Engineer: The target is Coil containing protein, from unclassified Caudoviricetes: MPGSLVEFAVNGRSFKCAADADGNTMLGGKSNEFSANGDGISGRLIQTVTGWKFSGVNFAIDDDNDDQEFLQNIADGGRFVPMKAVYSDGTVRAGQGNITGDIEVSSMNGTAPLTLEGPGKFQKQ

The starting nanobody, numbered sequentially along its chain, is: QLQLVESGGGLVQAGGSMRLSCAASRNISNYIMGWHRQAPGKQRELVAKIGNVLIYYADSVKGRFTISRDNTKNTVYLQMNSLKVEDTAVYYCAADALGPTDIYWGQGTQVTVSS

In silico complex, binder last:
């Protein structure tokens, strides 16, 4: 069983984090669609390239480090930056991407649920 | 470019202790640092990792080895207690830079545990 997500680095800054119970991870690659032939017993796969995506990742925000401003500046930059996911079993995955969607910090919890995505695969190191 | 230099290896009797050090040429606070080992005829295996949040140990060393870091000295340590003959290996320091760069490796230090 893989470890839980515990740390995520965005463009060189590391954040304590946890995946929501409803969060999702796509490592990137290809998506298949089956196309049946007219004979009713054969067919082919049509492949589409997908990117990687993490949704529902709660980042701990430290206002003493200007974390919210840092993340917003990355998003505003509009280019792919280095990303790393670190799991409790020592696994590290890495790729290029950015934050998608809006960055909303919970005043109650000091956390921001983020979606991160980018091209290609989010590969184990 | 990050350079890593291991030290502290040598010969030790089973049941003994040894502390490895890994000096980095620059600040390591934004790296995932680790120790790996490679015994003769075996593949390199992860021993321990330390990040800003993560502290991880392979099952074979839990309770006997302790990884730590001193960011002011750019140094990572591996304290090895209750050493066993099967701990004999070349121990490598590794640094996983934040971003898509390759893992940086030291040259290794030999640890030999005799019965």
């Amino acid at each position: 069983m893989p470890g839980s997500l515990v740390e995520f680095a965005v463009n060189g800054r590391s954040f304590k984090c946890a995946a929501d119970a409803d969060g999702n991870t796509m490592l990137g690659g290809k998506s298949n669609e089956f196309s049946a032939n007219g004979d009713g017993i054969s067919g082919r796969l049509i492949q589409t390239v997908t990117g990687w995506k993490f949704s529902g990742v709660n980042f701990a925000i430290d206002d003493d480090n200007d974390d919210q401003e840092f993340l917003q500046n990355i998003a505003d930059g509009g280019r792919f930056v280095p990303m790393k996911a670190v799991y409790s079993d020592g696994t590290v995955r890495a790729g290029q991407g950015n934050i998608t969607g809006d960055i909303e910090v919970s005043s109650m919890n000091g956390t921001a649920p983020l979606t991160l995505e980018g091209p290609g695969k989010f590969q184990k190191q | 470019q990050l350079q890593l230099v291991e030290s502290g290896g040598g010969l030790v009797q089973a049941g003994g202790s040894m502390r490895l050090s890994c000096a980095a040429s620059r600040n390591i606070s934004n790296y995932i640092m680790g120790w790996h080992r490679q015994a003769p005829g075996k593949q390199r295996e992860l021993v321990a990792k330390i990040g800003n949040v993560l502290i991880y140990y392979a099952d074979s060393v839990k309770g006997r080895f302790t990884i730590s870091r001193d960011n002011t000295k750019n140094t990572v340590y591996l304290q090895m207690n209750s050493l066993k003959v099967e701990d004999t290996a070349v121990y490598y320091c590794a640094a996983d830079a934040l971003g898509p760069t390759d893992i940086y490796w030291g040259q290794g230090t030999q640890v030999t545990v005799s019965s």

Analyst: All structures and binding effects here are computed, not measured, and may be mistaken.

Engineer: Is binding predicted to be stronger or weaker with binder tyrosine 56 to histidine, in CDR2?

Analyst: Weaker, so the starting design remains the parent. Histidine is smaller, but neither design has a reliable placement on the target to explain the loss.

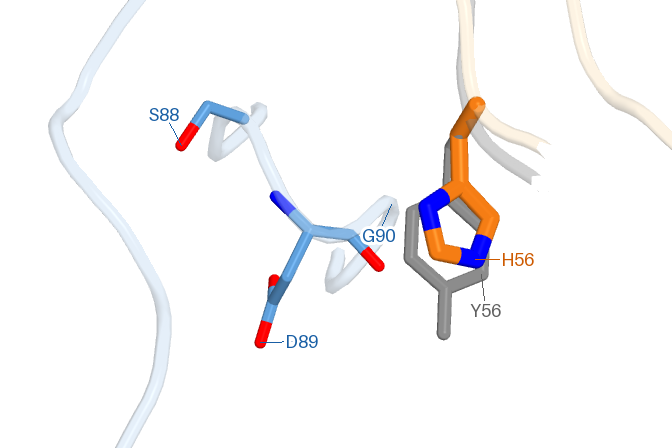
Tyrosine 56 to histidine, with the old side chain gray, the new one orange, and target Ser88, Asp89 and Gly90 blue. In every panel, a dashed line is a polar contact in that particular model; the discussion ignores those that don't recur across predictions.

Engineer: Would asparagine 52 to aspartate, in CDR2, improve on the parent?

Analyst: No, a predicted setback. The replacement adds negative charge at similar size, but its contacts are uncertain.

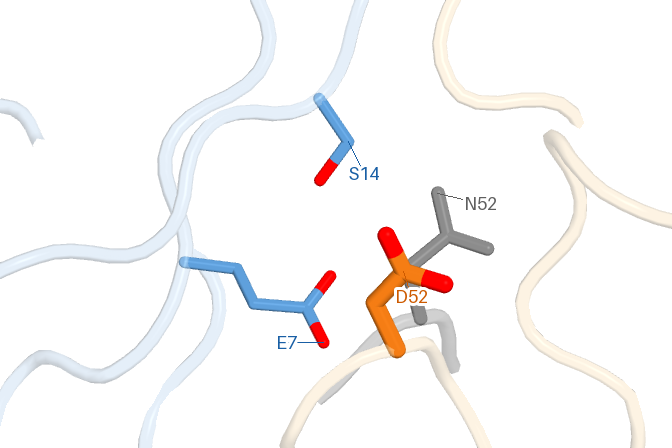
Asparagine 52 to aspartate, with target Glu7 and Ser14.

Engineer: Does leucine 54 to serine, in CDR2, tighten or loosen the modelled complex?

Analyst: Neither, so the parent stays. This variant does settle into a defined position, with hydrogen bonds from Ser54 to target Glu7, including through the backbone, yet that brings no clear gain.

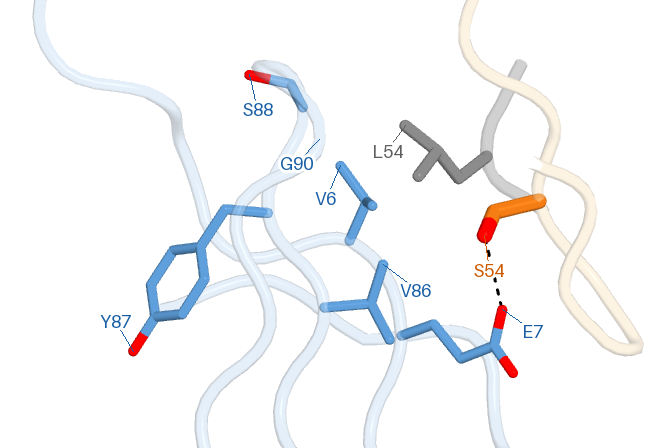
Leucine 54 to serine, with target Val6, Glu7, Val86 and Ser88.

Engineer: Is binding stronger or weaker with leucine 54 to threonine?

Analyst: Predicted weaker. Threonine branches next to the backbone, unlike leucine or serine, but without a trustworthy pose that is only a possible cause.

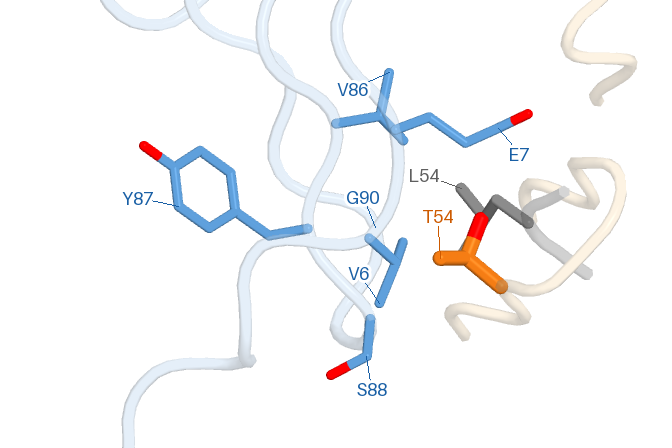
Leucine 54 to threonine, with target Val6, Glu7, Val86 and Ser88.

Engineer: Would aspartate 96 to tyrosine, in CDR3, be an improvement?

Analyst: No, a computed setback. A small acid becomes a bulky aromatic, and the placement is too uncertain to say whether charge or size matters.

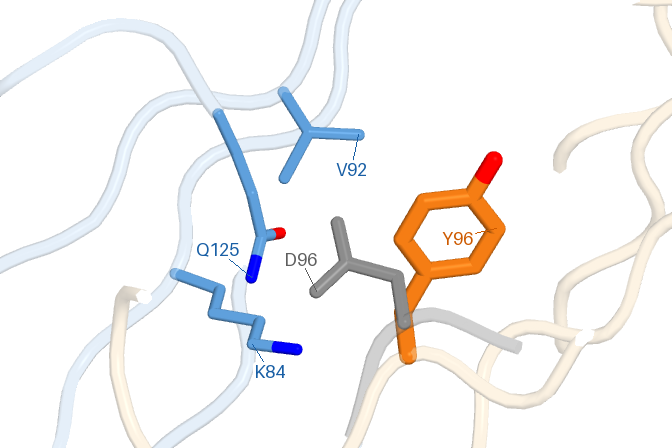
Aspartate 96 to tyrosine, with target Lys84, Val92 and Gln125.

Engineer: Does glycine 99 to tyrosine, in CDR3, tighten or loosen the complex?

Analyst: Neither, in the model. The loop gains a ring, but how the binder sits remains unresolved, and the parent stays.

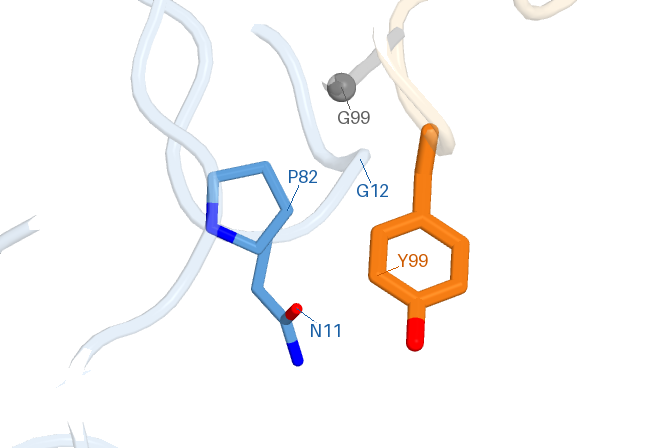
Glycine 99 to tyrosine, with the old binder overlaid on the new pose beside target Asn11, Gly12 and Pro82.

Engineer: Stronger or weaker for asparagine 52 to glutamate?

Analyst: Predicted weaker. Both acids fare worse here, which suggests negative charge is unwelcome, though no dependable contacts show why.

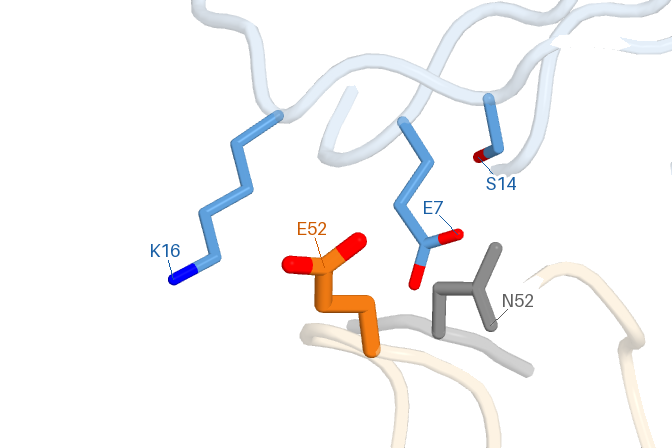
Asparagine 52 to glutamate, with target Glu7, Ser14 and Lys16.

Engineer: Would asparagine 30 to isoleucine, in CDR1, improve on the parent?

Analyst: No, an expected setback. A polar side chain turns hydrophobic, but the uncertain structures offer no explanation.

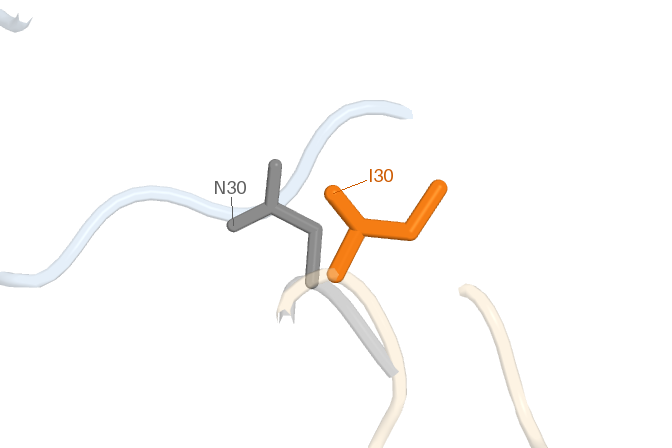
Asparagine 30 to isoleucine, with the old binder overlaid on the new pose and no target residue near enough to draw.

Engineer: Does tyrosine 56 to leucine tighten or loosen the modelled complex?

Analyst: It loosens it. Neither histidine nor leucine substitutes for tyrosine, hinting that its large ring or hydroxyl matters, although the pose is again unsettled.

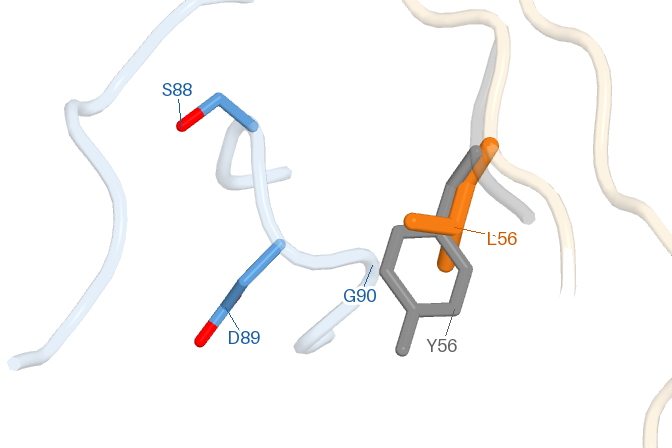
Tyrosine 56 to leucine, with target Ser88, Asp89 and Gly90.

Engineer: Is binding stronger or weaker with valine 53 to phenylalanine, in CDR2?

Analyst: Predicted far stronger, and this variant becomes the parent. Where the valine design has no reliable placement, Phe53 makes a backbone hydrogen bond to target Glu7 and lies against Glu7, Ser14, Phe15 and Lys16. The ring probably spans these strand residues better than valine can, anchoring the loop. Even charged residues like glutamate and lysine offer nonpolar stems for a ring to rest on.

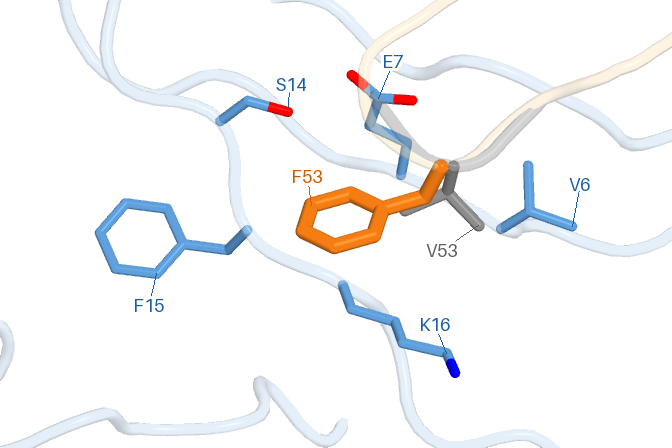
Valine 53 to phenylalanine, with target Val6, Glu7, Ser14, Phe15 and Lys16.

Engineer: Would proline 100 to serine, in CDR3, improve on this parent?

Analyst: Yes, a predicted improvement, and it is carried forward. Pro100 only grazes target Pro82 and Lys84, whereas Ser100 forms a backbone hydrogen bond to Lys84. Removing proline's ring frees the backbone, which plausibly lets the loop meet that strand residue.

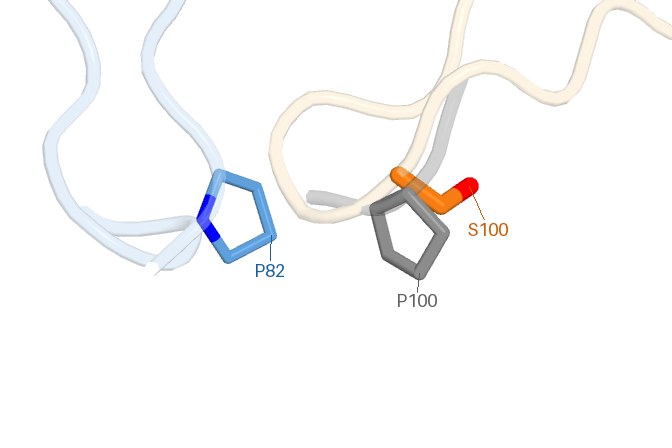
Proline 100 to serine, with target Pro82.

Engineer: Does lysine 49 to isoleucine, in CDR2, tighten or loosen the complex?

Analyst: It loosens the modelled complex, so lysine stays. Both residues touch target Gly90, but only Lys49 hydrogen bonds to its backbone. Binder Leu54 also loses its packing against target Val6 and Val86 and its backbone bond to Glu7. New contacts from binder Leu46, Asn52 and Asp96 to target Gly90, Glu7 and Lys84, respectively, apparently fail to compensate.

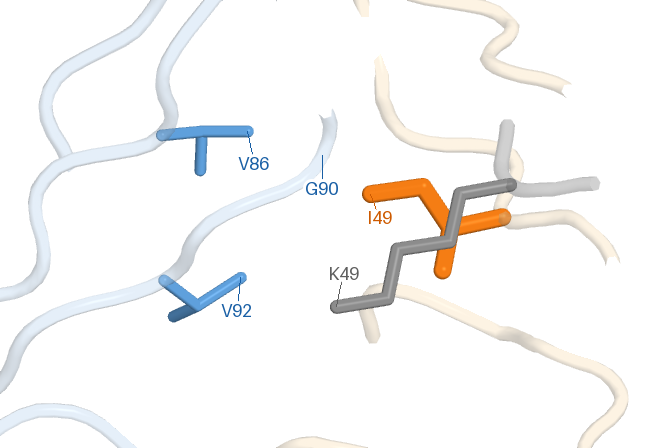
Lysine 49 to isoleucine, with target Val86, Gly90 and Val92.

Engineer: Stronger or weaker for glycine 51 to serine, in CDR2?

Analyst: Predicted stronger, making this the parent. Gly51 scarcely reaches target Glu7, while Ser51 hydrogen bonds to it, and a hydroxyl suits a carboxylate well. That seems to outweigh losing the backbone bonds from binder Asn52 and Leu54 to Glu7, and binder Ile32's contact with target Val86.

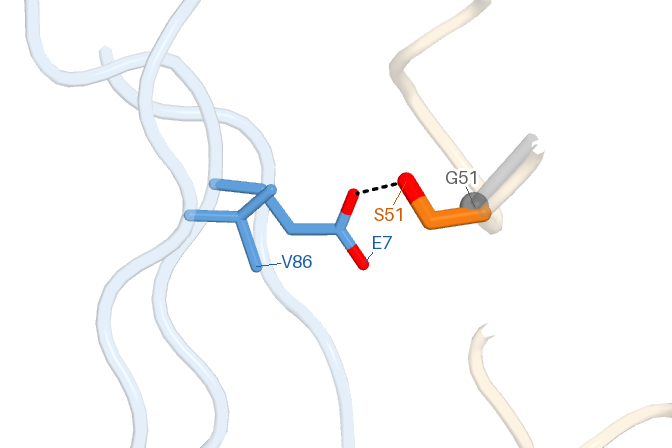
Glycine 51 to serine, with target Glu7 and Val86.

Engineer: Would methionine 33 to valine, in CDR1, be an improvement?

Analyst: No, a lateral change in the predictions, so methionine stays. Neither side chain keeps contact with the target, which may explain the indifference.

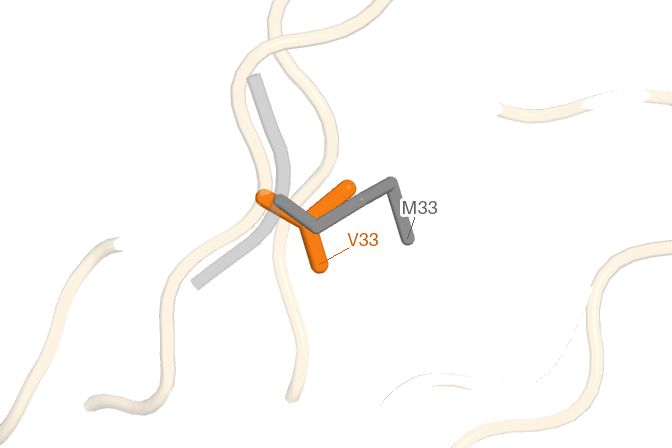
Methionine 33 to valine, with no target residue near enough to draw.

Engineer: Does phenylalanine 53 to tyrosine tighten or loosen the modelled complex?

Analyst: Neither, and phenylalanine stays. Tyr53 keeps the backbone bond to target Glu7 and the packing against Glu7, Phe15 and Lys16, though it and binder Asn52 no longer rest on target Ser14. The shared ring appears to be what counts.

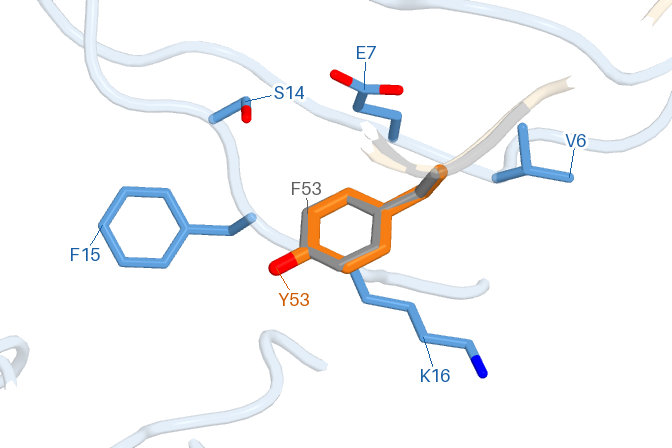
Phenylalanine 53 to tyrosine, with target Val6, Glu7, Ser14, Phe15 and Lys16.

Engineer: Is binding stronger or weaker with leucine 54 to isoleucine?

Analyst: Predicted weaker, so leucine stays. Leu54 fits against target Val6, Val86 and Ser88, while Ile54 reaches only Val6. Isoleucine, like threonine, branches next to the backbone. Since serine is tolerated in the starting design, that shape is a likelier problem than any change in hydrophobicity.

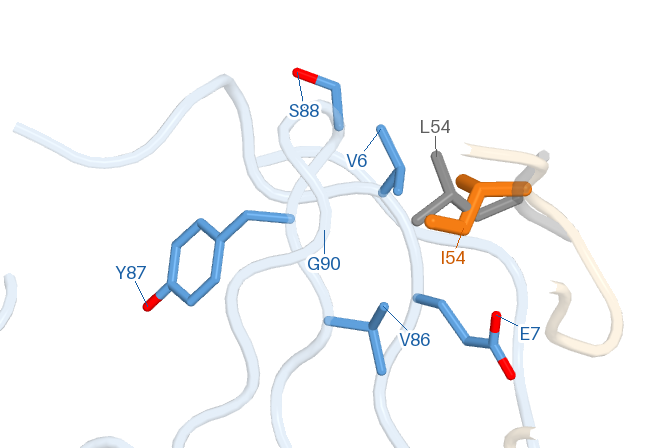
Leucine 54 to isoleucine, with target Val6, Glu7, Val86 and Ser88.

Engineer: Would asparagine 52 to lysine improve on the parent?

Analyst: No, a predicted sideways step, and it is not kept. Lys52 still touches target Ser14 but lacks asparagine's hydrogen bond to it, suggesting that bond contributes little.

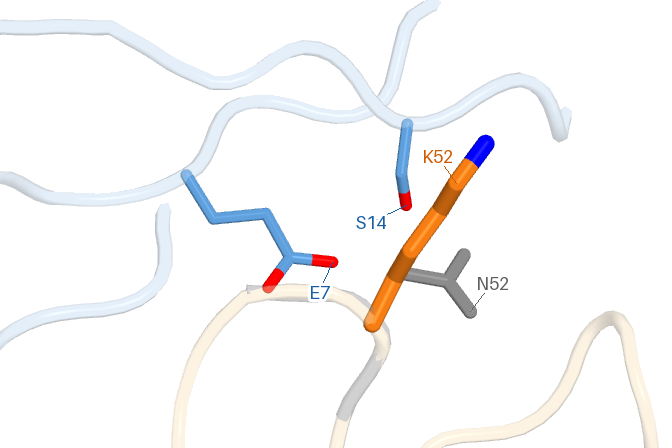
Asparagine 52 to lysine, with target Glu7 and Ser14.

Engineer: Does asparagine 52 to proline tighten or loosen the modelled complex?

Analyst: Neither, so asparagine stays. Pro52 gives up the same hydrogen bond and sits against target Glu7 and Ser14. Only the acids, tried in the starting design, do worse here, perhaps through repulsion from Glu7.

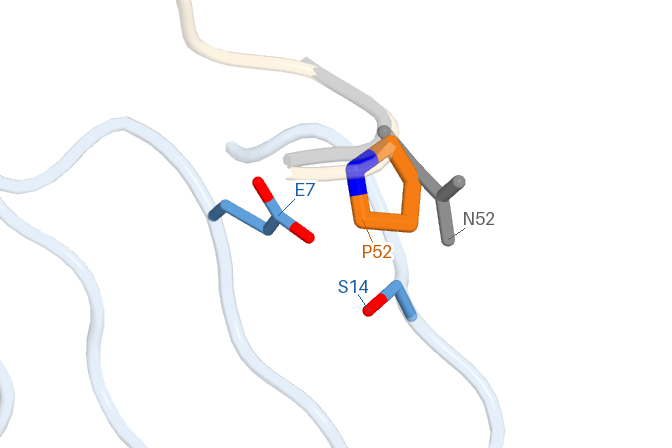
Asparagine 52 to proline, with target Glu7 and Ser14.

Engineer: Stronger or weaker for glycine 99 to tyrosine in the current parent?

Analyst: Predicted about equal, so glycine stays. Gly99 brushes target Asn11, Gly12 and Pro82, and Tyr99 only skims the latter two. Binder Thr101 gains a backbone hydrogen bond to target Gln125, without evident benefit.

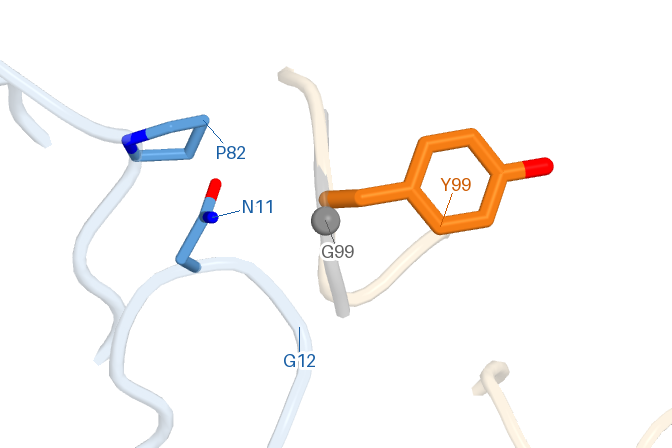
Glycine 99 to tyrosine, with target Asn11, Gly12 and Pro82.

Engineer: Which design ranks best overall?

Analyst: The one combining valine 53 to phenylalanine, proline 100 to serine and glycine 51 to serine. It has a confidently modelled interface and is predicted to bind far better than the start: QLQLVESGGGLVQAGGSMRLSCAASRNISNYIMGWHRQAPGKQRELVAKISNFLIYYADSVKGRFTISRDNTKNTVYLQMNSLKVEDTAVYYCAADALGSTDIYWGQGTQVTVSS

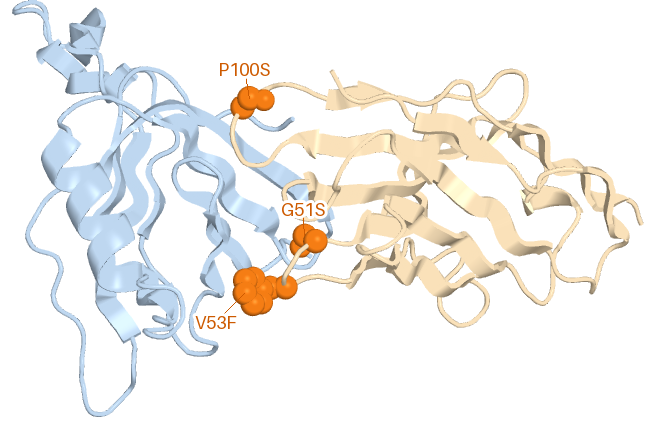
The whole final complex, with the target pale blue, the binder pale orange and side chains that differ from the start as orange spheres.

Engineer: What does this target want from a binder?

Analyst: In CDR2, the predictions favor an aromatic ring at 53 against target Glu7, Phe15 and Lys16, and a small hydrogen bond donor at 51 for Glu7. They also favor binder Lys49 bonding to the backbone of target Gly90, Leu54 against target Val6, Val86 and Ser88, and Tyr56 over the target loop at Asp89 and Gly90.

In CDR3, they favor serine over proline at 100. Binder Ser100 and Ala97 make backbone bonds to target Lys84, while binder Asp96 forms a salt bridge with it and a hydrogen bond to target Gln125. Binder Ile32, Leu98 and Ile103 add nonpolar packing, though no variant tests them.

The predictions argue against acids at 52, branching next to the backbone at 54, isoleucine at 30 or 49, histidine or leucine at 56, and tyrosine at 96. Valine at 33, lysine or proline at 52 and tyrosine at 99 are tolerated but bring no expected gain.